# Fitting a minibinder to an Entamoeba kinase

How do you hold on to a surface that is greasy in the middle and charged at the edges? That is the problem posed by this site on a putative serine/threonine kinase from Entamoeba. Its helices and loops offer aliphatic and aromatic side chains, bordered by acidic ones, so a binder has to cover the hydrocarbon without stranding the polar groups.

Here is the target, possibly a single domain of the protein: MMMTNMTFTKGIETPKYMAPEVLNRQHYKMRSDIYSFSITMLQIITWQDPFPKTLYPHPWDIADTITTGKRTNIIKEVQEDIKEIIEKSWQQELNKRLITINEIVRMLERIENT

And here is our starting binder, 74 residues long: PSLSQALIELARSPGTPEYRRYRRKADLYVDRRDIRRSLRSPVKHFLFVKRLAALGDRPSEAQVDRARREVEAQ

Predicted complex (target, then binder):
């Protein structure tokens, strides 16, 4: 049995009832991981919380800002070449967040060599 | 290591337990003023997170301070 983040109950796991994005879960997970990586990169580079409690006292305040497409101004502190990687990685819509881990690595290797 | 090399190491770990530990450690300590004052570069931030990830889920304050001091000295 293939292990996933959730084991589907028997008799309900037939694929004909699953949405396309559920069936493409690995590709969706990758693009979600790309977003998470962008936030992690930003936190480590700037050592600032992109969602400070003074502005986002509750978790739904954070969720509201992310789901409306707003992004932290901390990005302005990041050097331009890395800023480009982060901005491609946190595009609001999945069909616009097309950067891959391999492309991120290639972009970083290019920066290393300049 | 350079910042690019540190970020490449991080980039090759998404979806792994190691990446999740890095993210958790950054999130837990990003508000610490002693860390912010002491570690003044992105490379030192990465090295600190990496040391904290190696210490397990709940490092003592002494372990955290030792990690900070050792990274600062680099």
């Amino acid at each position: 049995m293939m292990m996933t983040n959730m084991t589907f109950t028997k008799g309900i796991e037939t694929p004909k009832y699953m949405a396309p994005e559920v069936l493409n879960r690995q590709h969706y997970k990758m693009r979600s991981d790309i977003y998470s990586f962008s936030i992690t990169m930003l936190q480590i580079i700037t050592w600032q919380d992109p969602f400070p409690k003074t502005l986002y006292p509750h978790p739904w305040d954070i969720a509201d800002t992310i789901t409306t497409g707003k992004r932290t101004n901390i990005i302005k502190e990041v050097q331009e070449d890395i800023k480009e990687i982060i901005e491609k990685s946190w595009q609001q819509e999945l069909n616009k967040r097309l950067i891959t881990i391999n492309e991120i690595v290639r972009m970083l290797e290019r920066i290393e060599n300049t | 290591p350079s910042l690019s090399q540190a970020l490449i190491e991080l980039a090759r770990s998404p979806g792994t337990p190691e990446y999740r530990r890095y993210r958790r450690k950054a999130d837990l300590y990003v508000d610490r003023r002693d860390i912010r004052r002491s570690l003044r570069s992105p490379v030192k931030h990465f090295l600190f997170v990496k040391r904290l990830a190696a210490l397990g889920d709940r490092p003592s304050e002494a372990q955290v301070d030792r990690a900070r001091r050792e990274v600062e000295a680099q």

Everything you will see, structures and binding effects alike, comes from a prediction model's assessment of the interface, and none of it is measured.

At the outset, the binder's first helix lies against target Phe37, Met41, Ile82 and Leu108. Its second helix reaches Thr40, and several later residues gather around target Trp47. Each round modifies the best design so far.

## Round 1: R37Q

We begin with R37Q, and the predicted effect is positive. Neither arginine nor glutamine at this spot in the binder's third helix keeps a steady contact with the target. Elsewhere, binder Leu10 gains packing against target Ile44, and binder Tyr19 a hydrogen bond to Ser36. Any benefit is presumably indirect, and we carry Gln37 forward.

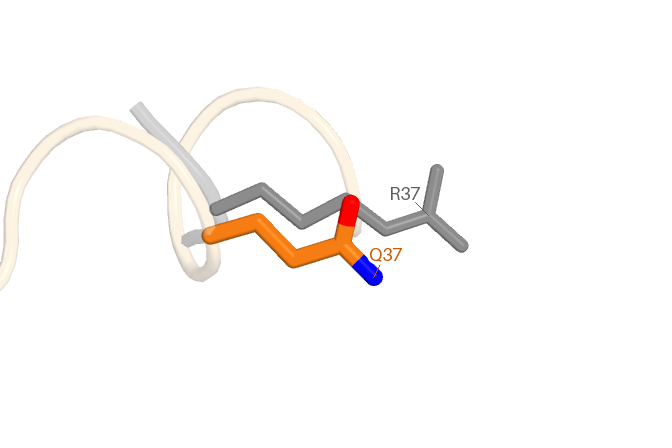
R37Q, with no target residue near enough to draw; close-ups show the old side chain in gray, the new in orange and target residues in blue. Only one of the repeated predictions is pictured each time, with dashes for its possible hydrogen bonds; only those that persist from model to model count as bonds in the text.

## Round 2: P14Y/V49A

With P14Y/V49A, predicted affinity is higher. In the binder loop after the first helix, proline only grazes target Phe37. Tyrosine lies against Asp33, Phe37 and Ile101 and hydrogen-bonds to Asp33, backbone included. A ring tipped with a hydroxyl plausibly suits this boundary between greasy and acidic surface. In the fourth helix, alanine touches target Trp47, as valine did. We keep both replacements, without knowing how to divide the credit.

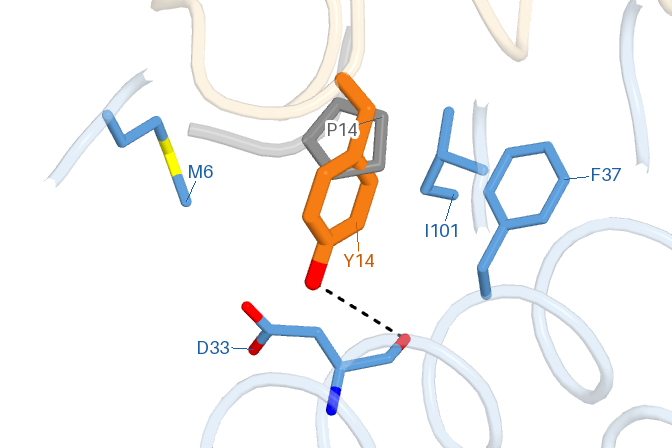
P14Y beside target Met6, Asp33, Phe37 and Ile101.

## Round 3: L10T

L10T scores far below the best design so far. Threonine in the binder's first helix still meets target Phe37 and Ile44, but it is shorter and more polar than leucine, and probably covers them less well. Contacts also shift elsewhere, with binder Tyr29 losing its backbone hydrogen bond to target Trp47. Leucine stays.

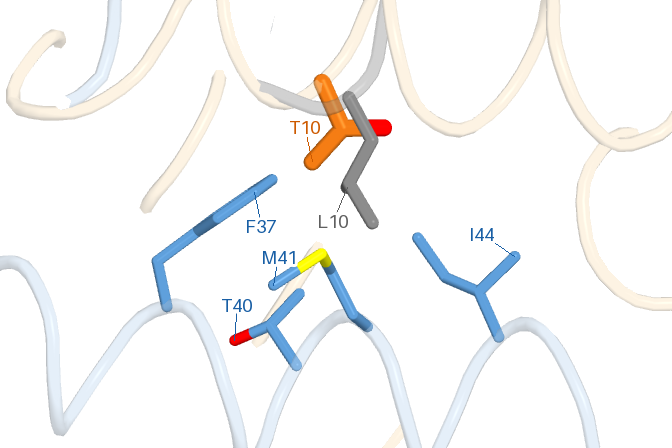
L10T among target Phe37, Thr40, Met41 and Ile44.

## Round 4: F48I

F48I is expected to hurt a great deal. Both side chains reach target Trp47 from the binder's fourth helix, but binder Tyr29 now loses its packing on that tryptophan, and binder Asp31 its backbone hydrogen bond to it. The broad phenyl ring may organize this cluster in a way a branched aliphatic group cannot. We retain phenylalanine.

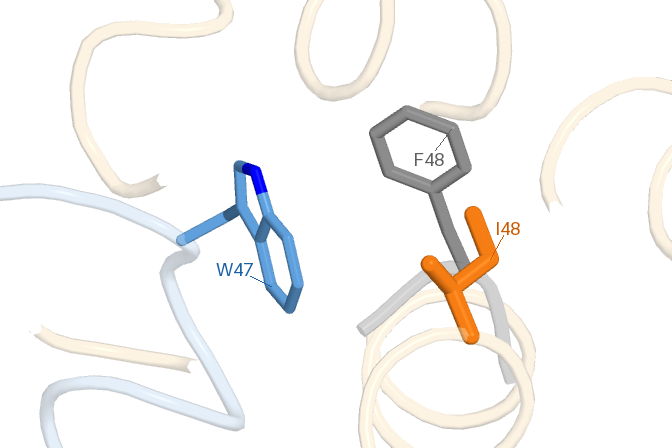
F48I next to target Trp47.

## Round 5: S4I/R36L

For S4I/R36L, the predicted effect is negative. Near the start of the binder, isoleucine adds contacts with target Ile82, Leu108 and Ile111, but gives up serine's hydrogen bond to Glu112. In the third helix, leucine keeps arginine's contact with target Trp47 and loses Gln48. Extra hydrocarbon may be a poor trade for polar groups at these edges, although either replacement could be responsible. Neither is kept.

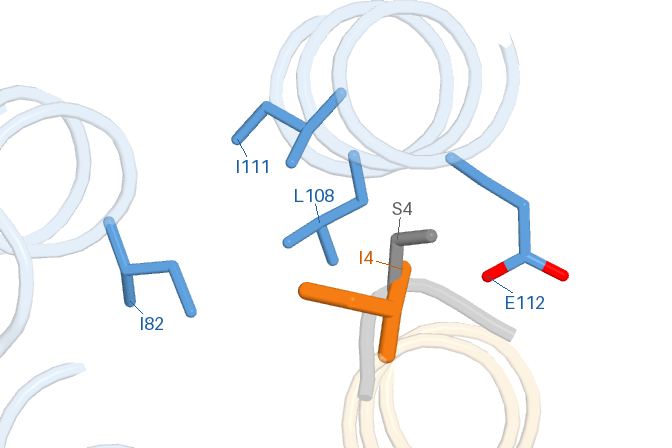
S4I with target Ile82, Leu108, Ile111 and Glu112.

## Round 6: I35K

I35K leaves predicted affinity about the same. Isoleucine in the binder's third helix rests on target Trp47, whereas lysine finds no lasting partner. Binder Leu52 comes into contact with the tryptophan, which may offset the loss. With no clear gain, Ile35 remains.

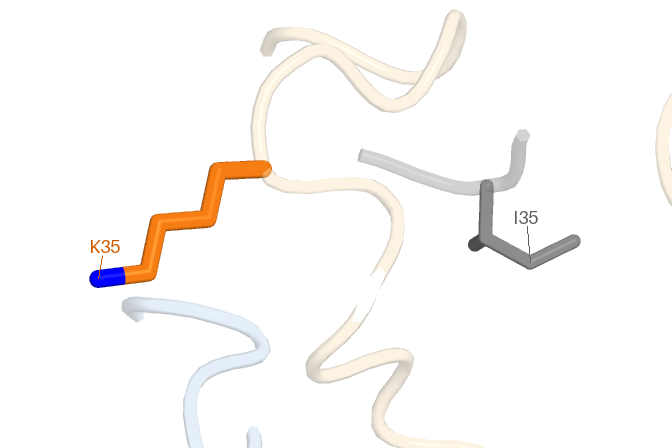
I35K, with the old binder superimposed on the new pose and no target residue near enough to draw.

## Round 7: A11E/Y29I

The predicted effect of A11E/Y29I is strongly negative. The model cannot place this binder with confidence, so we can only reason from the old contacts. Binder Ala11 sits against target Phe37, where a larger, charged group might fit badly. Binder Tyr29, in the second helix, packs against target Trp47 and hydrogen-bonds to it through the backbone. Either replacement could do the damage, and we drop both.

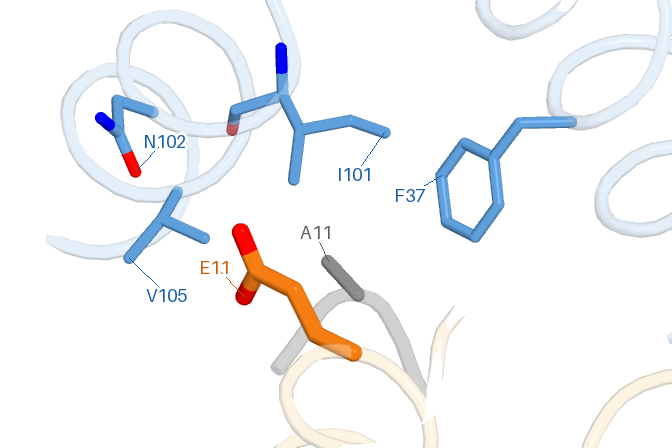
A11E, with the variant superimposed on the earlier design's pose, near target Phe37, Ile101, Asn102 and Val105.

## Round 8: I8W

With I8W, predicted affinity is much lower. Isoleucine in the binder's first helix touches target Leu108 and Glu109. Tryptophan reaches Val105 and hydrogen-bonds to Glu109, but leaves Leu108. Look at its neighbors, too: binder Gln5 loses target Glu112, and binder Arg12 loses its salt bridge to Glu109. The bulky ring seems to unsettle this whole edge, so isoleucine stays.

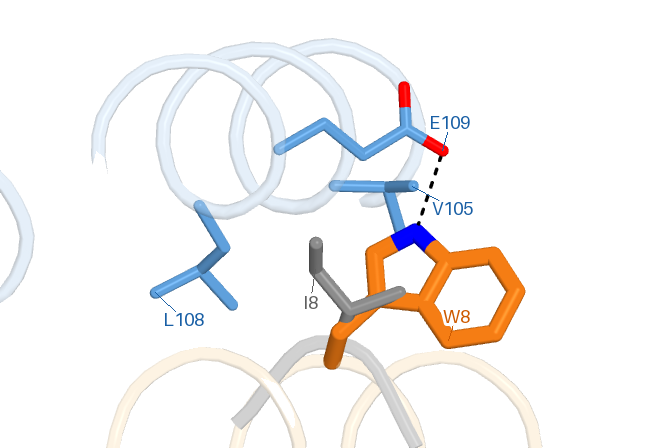
I8W beside target Val105, Leu108 and Glu109.

## Round 9: Y19T

Y19T is expected to hurt badly. From the binder's second helix, tyrosine lies against target Phe37 and Thr40 and hydrogen-bonds to Thr40. Threonine also has a hydroxyl, but holds no steady contact, probably because it lacks the ring's reach and surface. Binder Asp27 forms new bonds with target Lys16 and Tyr17, apparently too little to compensate. We keep tyrosine.

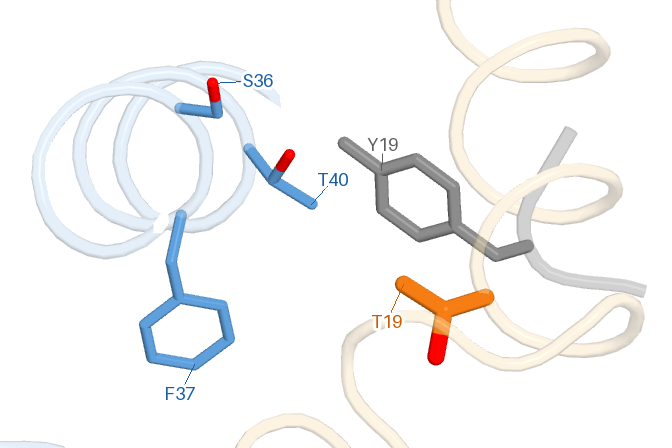
Y19T facing target Ser36, Phe37 and Thr40.

## Round 10: L3F

L3F scores well below the best design so far. At the start of the binder's first helix, leucine just brushes target Gln79 and Ile82, while phenylalanine packs against both and adds Ile45. Yet binder Asp31 loses its hold on target Trp47, Gln48 and Asp49. Perhaps the larger ring shifts the binder, gaining locally at a greater cost elsewhere. Leucine remains.

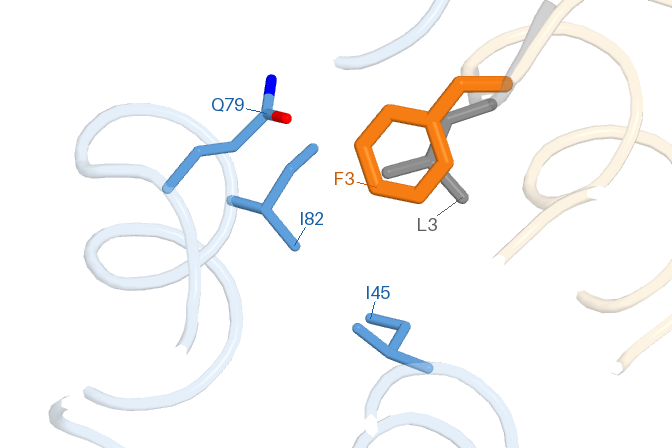
L3F near target Ile45, Gln79 and Ile82.

## Round 11: H45R

H45R is expected to help. Histidine in the binder's fourth helix hydrogen-bonds to the backbone of target Ile44 and Ile45. Arginine bonds to the backbone of Ile45 and Thr46 instead, while still lying against Thr46 and Trp47. Its long, flexible chain and multiple donors may suit the carbonyls where this target helix ends. Binder Leu52 also gains contact with Trp47, though binder Tyr29 loses its packing there. This becomes the best design so far.

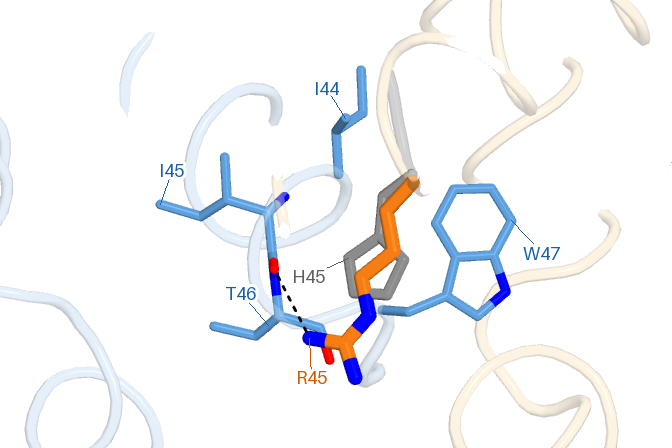
H45R alongside target Ile44, Ile45, Thr46 and Trp47.

## Round 12: R23M

For R23M, the predicted effect is roughly neutral. Arginine in the binder's second helix hydrogen-bonds to target Ser36 and rests on Thr40. Methionine loses the bond and only skims Thr40, while binder Ala49 picks up target Ile44. That hydrogen bond appears dispensable, but nothing is gained, so Arg23 stays.

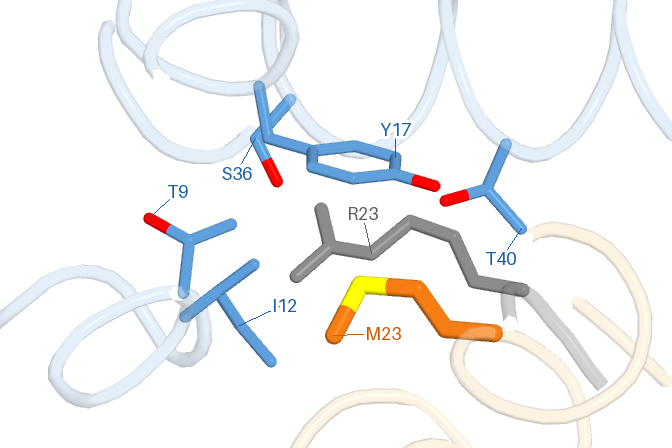
R23M with target Thr9, Ile12, Tyr17, Ser36 and Thr40.

## Round 13: Y19Q/A49R

Predicted affinity is far lower with Y19Q/A49R. Glutamine at binder position 19 loses tyrosine's steady hold on target Phe37 and Thr40, just as threonine did. Arginine at 49 contacts target Ile44 in place of Trp47, bringing a charge near hydrophobic surface. Round 9 makes the missing ring a likely contributor, but we cannot clear the arginine. Both are discarded.

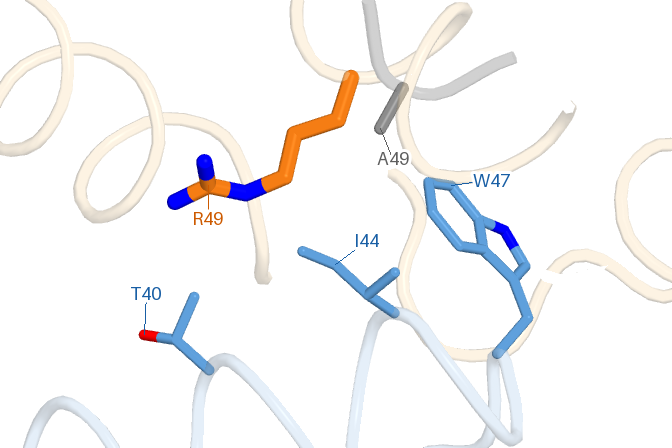
A49R near target Thr40, Ile44 and Trp47.

## Round 14: V30I

V30I scores about level with the best design so far. In the binder loop after the second helix, valine and isoleucine both touch target Gln43, Trp47, Gln48 and Asp49. The extra carbon seems to be accommodated without finding anything new, and we stay with valine.

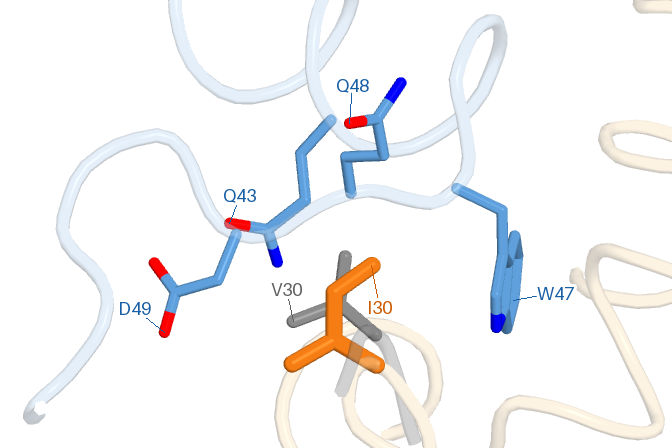
V30I against target Gln43, Trp47, Gln48 and Asp49.

## Round 15: L7I/F48D

L7I/F48D has a large negative predicted effect, and the model finds no reliable binding arrangement. Binder Leu7 had nestled against target Met41, Ile82 and Leu108, where isoleucine's different branching might matter. Aspartate at binder position 48 swaps the ring beside target Trp47 for a charge. Round 4 casts suspicion on losing that ring, but L7I is never tested alone. We keep neither.

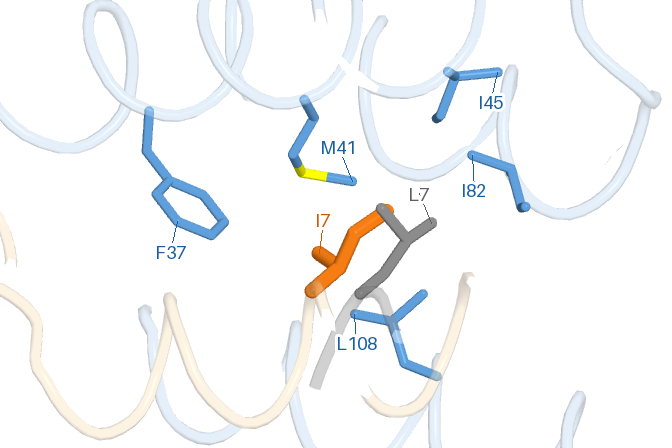
L7I among target Phe37, Met41, Ile45, Ile82 and Leu108.

## Round 16: A11L

With A11L, predicted affinity is lower. Leucine keeps alanine's contact with target Phe37 and adds Ile101 and Ile104. Along the same binder helix, however, Ser4 loses its hydrogen bond to target Glu112, Ile8 loses Glu109, and Leu10 loses Ile44. A larger side chain may nudge the helix out of place, which would also fit round 7. Alanine stays.

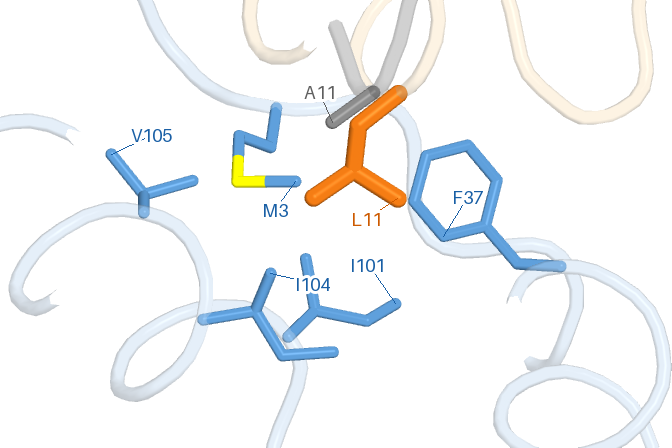
A11L with target Met3, Phe37, Ile101, Ile104 and Val105.

## What this target wants

The best design overall comes from round 11 and carries P14Y/R37Q/H45R/V49A. It scores far above the start, with a confidently predicted interface.

Here is its sequence: PSLSQALIELARSYGTPEYRRYRRKADLYVDRRDIRQSLRSPVKRFLFAKRLAALGDRPSEAQVDRARREVEAQ

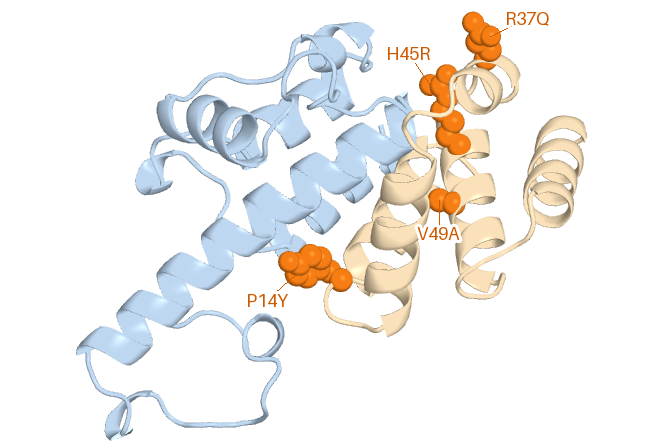
The whole final complex, with the target in pale blue, the binder in pale orange and side chains that differ from the start as orange spheres.

So what do the predictions favor? Along the binder's first helix, they favor hydrocarbon of the existing size: leucines at 3, 7 and 10, isoleucine at 8 and a small alanine at 11, facing the patch around target Phe37, Met41, Ile82 and Leu108. At its edge, binder Ser4, Gln5 and Arg12 supply polar partners for target Glu112 and Glu109.

Around target Phe37, they favor binder Tyr19 and, on the evidence of a paired replacement, Tyr14, each combining ring packing with hydrogen bonding. Around target Trp47, they favor an aromatic Phe48, with Arg45 donating to the nearby target backbone. Binder positions 23, 30 and 35 look more forgiving.

The predictions argue against removing the rings at 19 and 48, putting a small polar residue at 10, or adding bulk at 3, 8 or 11. On this surface, a side chain that touches more of the target can still lower predicted affinity, so watch what the rest of the binder gives up.